Client: The target is Phage-Barnase-EndoU-ColicinE5/D-RelE like nuclease 2 domain-containing protein.

Target sequence: MHLVSSKNSVPIRLTDERWMHITTGHPEVADYLYEILATIENPDVIYEGNENGLIAAKSFPELNAKFVVVIYKEVSASDGFVINAFLSSKKQEFEKKKVLWKQLT

Starting nanobody, numbered sequentially: EVQLVESGGGLVQPGGSLTLSCAASGFTFSTSPMAWYRQAPGKKRELVAYIKDEDDIWYMKSVKGRFTISRDNAKNSVYLQMNSLRAEDTAVYYCAAKDEEDDSLYWGQGTLVTVSS

Predicted starting complex, target first:
Amino acid sequence: MHLVSSKNSVPIRLTDERWMHITTGHPEVADYLYEILATIENPDVIYEGNENGLIAAKSFPELNAKFVVVIYKEVSASDGFVINAFLSSKKQEFEKKKVLWKQLT
Amino acid sequence: EVQLVESGGGLVQPGGSLTLSCAASGFTFSTSPMAWYRQAPGKKRELVAYIKDEDDIWYMKSVKGRFTISRDNAKNSVYLQMNSLRAEDTAVYYCAAKDEEDDSLYWGQGTLVTVSS
């Protein structure tokens, strides 16, 4: 099991079982577990997701034109969990979503 | 009912080859993504290879160029050709299928591969 603090200082769990579900659905992320955890801890942007979920996104130089997307939920101030993760190149799809937080540059 | 039955594991010397097979039943095989995972003693289960169709194949870095995943929809089977085997490839290998509609993950019983001199 992996644990990382979100931007809101909420501990976010990524269980081994959830990881296997993610990699079977999105095998392209199987080598990028560290980048997924970094996207939760230090995102470029956070969007509003469905059902009070959160969508963190972060670009990495080694991923070329793709960025890491992590869908997660903060259940309380002391508990949260990862729902899904994948690589995307579809910036226009995410630009339609409500921005909840964005890194200042 | 979903069934995945692995076969082809065994003892092999370093540098050798094995072909793993997974016979599938109880679901629509031709449209389902299929994968091989492995679990070495004391280690977590890890994704080795994935196939949805001929344009959607993935390999973990350490096996790329040595292992080949393939499927035969007429036989409802997925295969893992393992070449240039190394001691670190020693593990129980599991066939896996994902139902993308309900996020269900189905596993076979596993087949043991031992690479030793």
């Amino acid at each position: 099991m992996h644990l990382v603090s979100s931007k809101n200082s909420v501990p976010i769990r990524l269980t081994d079982e959830r990881w296997m579900h993610i990699t079977t659905g999105h095998p392209e992320v199987a080598d990028y577990l560290y980048e997924i955890l970094a996207t939760i801890e230090n995102p470029d942007v956070i969007y509003e997701g469905n059902e009070n979920g959160l969508i963190a996104a972060k670009s990495f130089p080694e991923l070329n034109a793709k960025f890491v997307v992590v869908i997660y939920k903060e259940v309380s101030a002391s508990d949260g969990f990862v729902i899904n993760a994948f690589l995307s190149s579809k910036k226009q799809e995410f630009e339609k979503k409500k921005v909840l937080w964005k890194q200042l540059t | 009912e979903v069934q995945l039955v692995e076969s082809g594991g065994g003892l092999v010397q370093p540098g050798g080859s094995l072909t793993l097979s997974c016979a599938a039943s109880g679901f629509t095989f031709s449209t389902s993504p299929m994968a091989w995972y492995r679990q070495a003693p004391g280690k977590k289960r890890e994704l080795v290879a994935y196939i949805k169709d001929e344009d959607d194949i993935w390999y973990m870095k350490s096996v790329k160029g040595r292992f080949t995943i393939s499927r035969d929809n007429a036989k409802n089977s997925v295969y893992l050709q393992m070449n240039s085997l190394r001691a670190e490839d020693t593990a129980v290998y599991y066939c896996a299928a994902k139902d993308e509609e309900d996020d269900s993950l189905y596993w076979g019983q596993g087949t043991l591969v031992t690479v030793s001199s």

Consultant: All structures and outcomes here are computed predictions, not measurements.

Client: The first trial changes W to F at position 58, in the binder's CDR2. The tryptophan touches target P27, E28 and A30 and hydrogen-bonds to P27's backbone. Should this substitution be avoided?

Consultant: No, it boosts predicted binding and is kept. F58 touches the same residues without the hydrogen bond, so a smaller, nonpolar ring may fit this patch better.

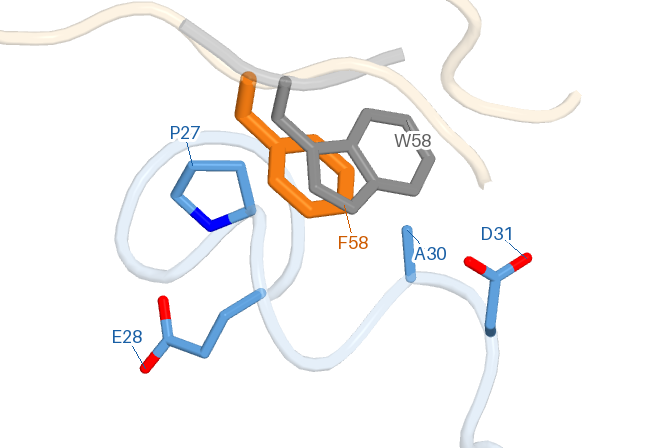
W to F at position 58, with the old side chain gray, the new one orange, and target P27, E28, A30 and D31 blue. The close-ups each come from a single predicted structure, whose polar contacts are dashed; some don't hold up in repeat predictions, and the text doesn't count them.

Client: Next is P to N at position 33, in CDR1, where the proline has no consistent target contact. Is this variant predicted to be the better binder?

Consultant: No, it is predicted worse, and proline stays. The variant cannot be placed reliably on the target, and the contacts do not explain why.

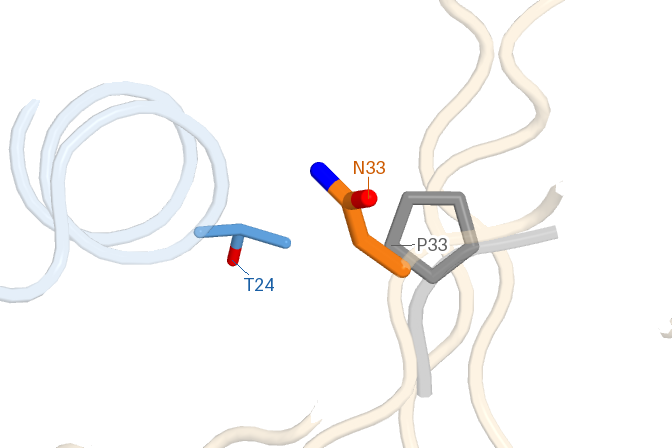
P to N at position 33, near target T24.

Client: Binder Y50, in CDR2, rests on target P27, while L105, in CDR3, lies against target M20, H21 and T24. Is Y to P at position 50, with L to F at position 105, an upgrade over the best design so far?

Consultant: No, it's a large predicted downgrade with no dependable binding mode, so neither is kept. Proline might distort the strand, or phenylalanine might crowd the target helix, but their effects cannot be separated.

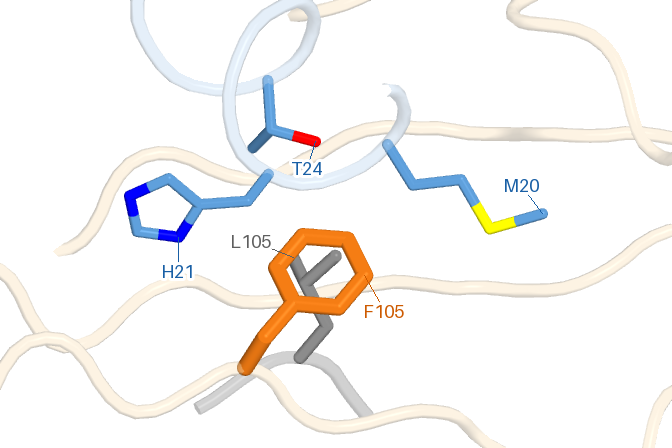
L to F at position 105, with target M20, H21 and T24.

Client: In CDR3, K98 touches target T24, and D102 makes no lasting contact. Is binding diminished with K to L at position 98 and D to T at position 102?

Consultant: No, predicted binding is greatly enhanced, and both carry forward. L98 meets target H21 as well as T24, while T102 stays off the interface. Elsewhere, binder Y50 reaches target T24, binder M60 meets target A30, and binder D103 adds a side-chain hydrogen bond to target H21. Binder L47 loses target T23 and A30, and the backbone of binder K61 loses its hydrogen bond to target D31. Leucine plausibly suits the histidine ring and threonine methyl better than a charged lysine does, though this trial isolates neither substitution.

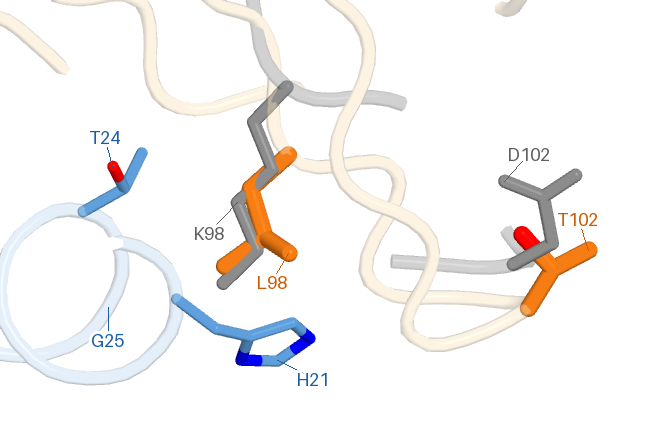
K to L at position 98 and D to T at position 102, with target H21, T24 and G25.

Client: Binder L98 now covers target H21 and T24, and D103, also in CDR3, hydrogen-bonds to that histidine through backbone and side chain. Should L to I at position 98, with D to E at position 103, be avoided?

Consultant: Yes, predicted binding drops sharply, and the pair is discarded. No convincing complex emerges. Both substitutions preserve chemical character, which suggests that shape matters, whether isoleucine's earlier branch or glutamate's extra length.

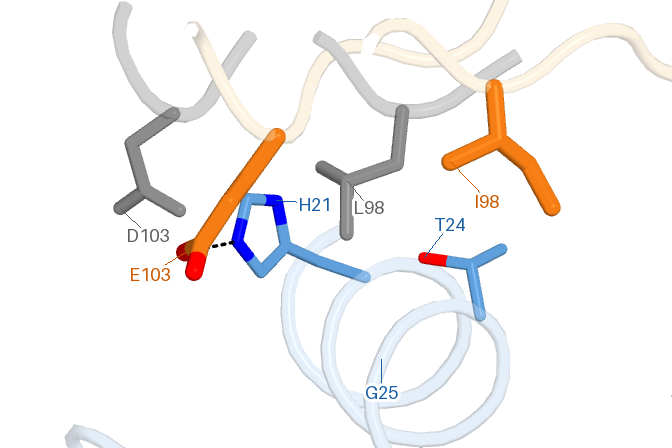
L to I at position 98 and D to E at position 103, with target H21, T24 and G25.

Client: Binder P33 now just grazes target T24. Is the variant with P to L at position 33 predicted to bind better?

Consultant: No, it is predicted far worse and is set aside. Its placement is uncertain, though a bulkier hydrophobic side chain may fit poorly at this edge.

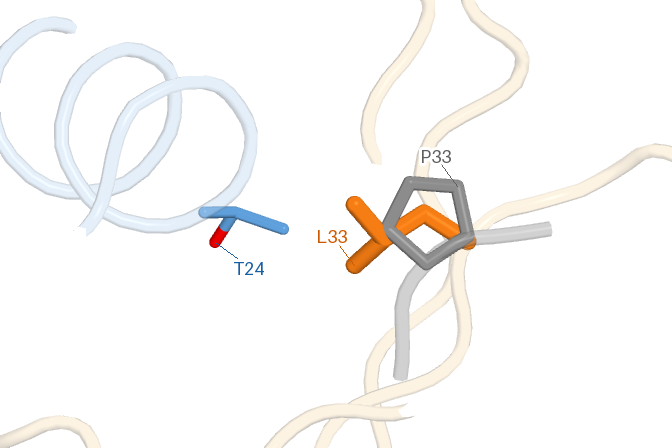
P to L at position 33, near target T24.

Client: Is D to W at position 103, replacing the aspartate that hydrogen-bonds to target H21, an upgrade?

Consultant: No, it's a steep predicted downgrade, so aspartate stays. The variant has no reliable docking geometry. Tryptophan removes the carboxylate and adds a large ring, probably spoiling a compact polar contact.

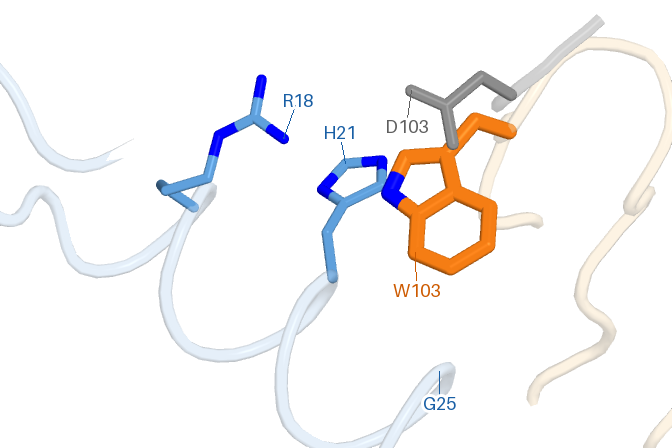
D to W at position 103, with target R18, H21 and G25.

Client: Binder F58 sits against target P27 and E28. Is binding diminished by F to Y at position 58?

Consultant: Yes, predicted binding is diminished, and phenylalanine remains. Y58 touches target P27 and A30 but not E28, and binder M60 loses A30. The added hydroxyl may shift the ring and displace the methionine.

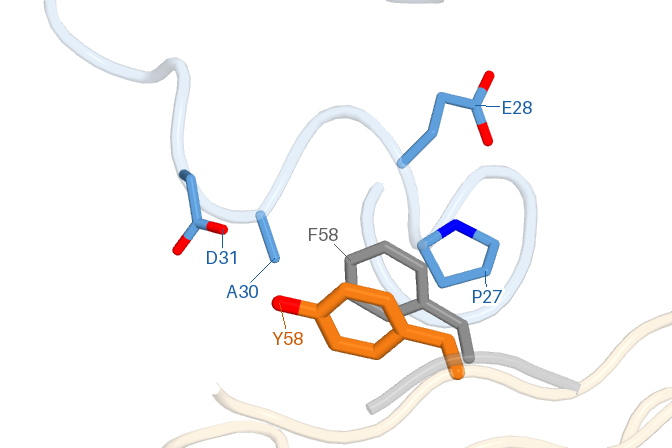
F to Y at position 58, with target P27, E28, A30 and D31.

Client: Should L to W at position 105 be avoided? The leucine nestles among target M20, H21 and T24.

Consultant: Yes, expected binding falls a long way, so leucine is retained. The modelled complex is unreliable, perhaps because the indole is too large for the space against the helix.

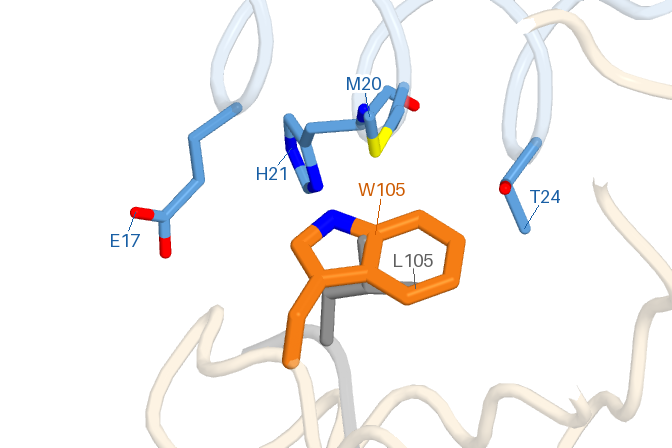
L to W at position 105, with target E17, M20, H21 and T24.

Client: P to N at position 33 comes up again, now in the binder carrying L98 and T102, where the proline brushes target T24. Is this variant predicted to be the better binder here?

Consultant: Yes, it is predicted better and becomes the best design so far. N33 hydrogen-bonds to the backbone of target T24. The same substitution hurts in the earlier background, so the CDR3 changes may position the binder where the amide can reach that backbone.

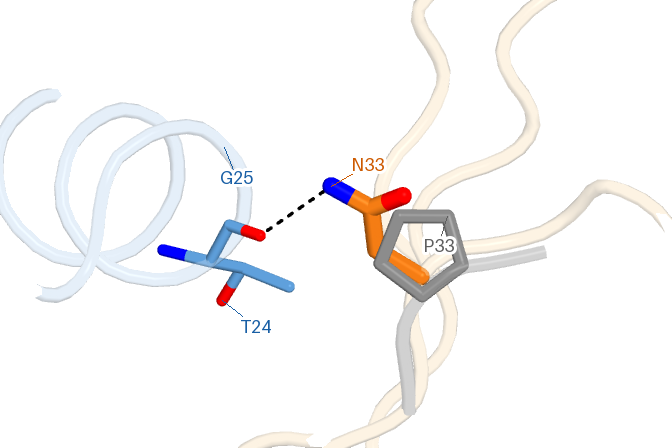
P to N at position 33, with target T24 and G25.

Client: Is L to I at position 105 an upgrade? Again, the leucine contacts target M20, H21 and T24.

Consultant: No, it's a major predicted downgrade and is dropped. No trustworthy binding mode appears. Isoleucine matches leucine in size, so the site seems sensitive to branching as well as bulk.

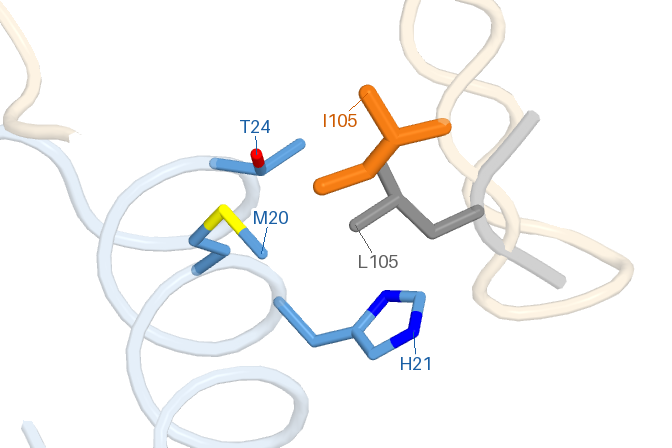
L to I at position 105, with target M20, H21 and T24.

Client: Binder F58 touches target P27 and E28, and binder L98 touches target H21 and T24. Is binding diminished on reverting F to W at position 58 and L to K at position 98?

Consultant: Yes, it is diminished in the prediction, so neither reversion stays. W58 hydrogen-bonds to target P27's backbone and trades E28 for A30. K98 hydrogen-bonds to target H21's backbone but packs only against T24. Binder L47 regains target T23, while binder M60 loses target A30 and binder D103 loses its side-chain bond to target H21. The new hydrogen bonds apparently fail to repay those losses.

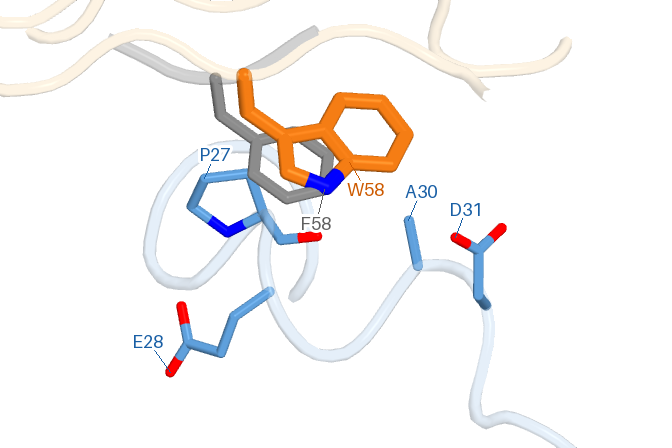
F to W at position 58, with target P27, E28, A30 and D31.

Client: Should F to P at position 58, replacing the ring against target P27 and E28, be avoided?

Consultant: Yes, predicted binding drops heavily, and phenylalanine stays. P58 has no stable target contact, binder Y50 loses target T24, and binder M60 loses target A30. Proline probably both leaves a gap and disturbs the neighbouring backbone.

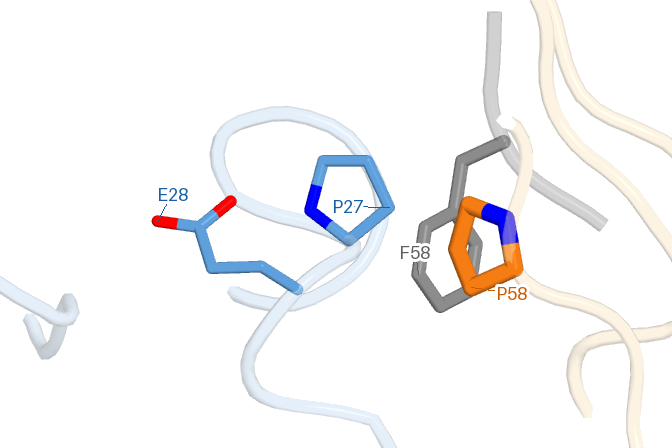
F to P at position 58, with target P27 and E28.

Client: Binder Y50 spans target T24 and P27. Is Y to T at position 50 predicted to give a better binder?

Consultant: No, it is predicted comparable, so tyrosine stays. T50 keeps target P27 and gives up T24, suggesting that the ring's extra reach adds little.

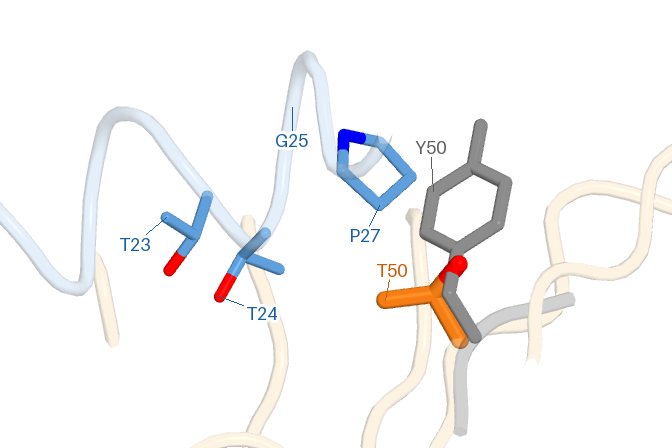
Y to T at position 50, with target T23, T24, G25 and P27.

Client: Binder N33 hydrogen-bonds to target T24's backbone. Is binding diminished by N to Y at position 33?

Consultant: Yes, predicted binding is greatly diminished, and asparagine remains. The variant's placement is doubtful. Tyrosine likely forfeits the amide's bond and, like leucine, may be too bulky here.

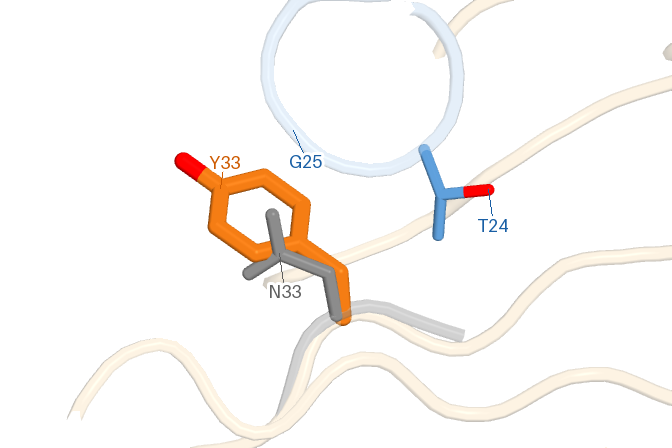
N to Y at position 33, laid onto the earlier design's pose, with target T24 and G25.

Client: Is F to E at position 58, with D to E at position 103, an upgrade? The phenylalanine contacts target P27 and E28, and the aspartate hydrogen-bonds to target H21.

Consultant: No, it's a large predicted downgrade, and both are rejected. E58 retains only target P27, E103 scarcely reaches target H21, and binder M60 loses target A30. Repulsion from target E28 or an overlong side chain at 103 could each contribute.

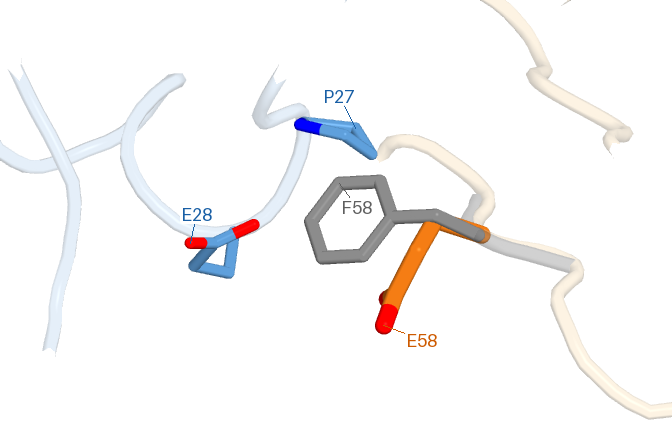
F to E at position 58, with target P27 and E28.

Client: Which design is best overall?

Consultant: The one carrying N33, F58, L98 and T102. It has a confidently modelled interface and is predicted to bind far better than the start.

Its sequence: EVQLVESGGGLVQPGGSLTLSCAASGFTFSTSNMAWYRQAPGKKRELVAYIKDEDDIFYMKSVKGRFTISRDNAKNSVYLQMNSLRAEDTAVYYCAALDEETDSLYWGQGTLVTVSS

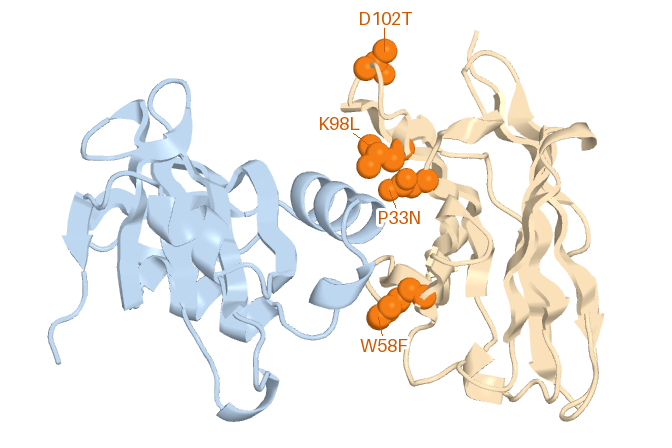
The whole final complex, with the target pale blue, the binder pale orange, and side chains that differ from the start as orange spheres.

Client: What does this target want from a binder?

Consultant: The predictions favor closely fitted nonpolar side chains on its helical surface: binder L98 and L105 around target H21 and T24, and binder F58 on target P27 and E28. Short polar side chains complete the fit, with binder D103 bonding to target H21 and, once L98 and T102 are present, binder N33 bonding to target T24's backbone. Position 50 accepts tyrosine or threonine.

The framework supplies contacts that no trial tests directly. Binder Y37 hydrogen-bonds to target M20, T23 and T24, and binder K44 forms a salt bridge with target D16. Binder R45 and W107 lie against target M20, L47 against target P27, and M60 against target A30.

The predictions argue against leucine or tyrosine at 33, tryptophan at 103, tryptophan or isoleucine at 105, and proline or a ring larger than phenylalanine's at 58.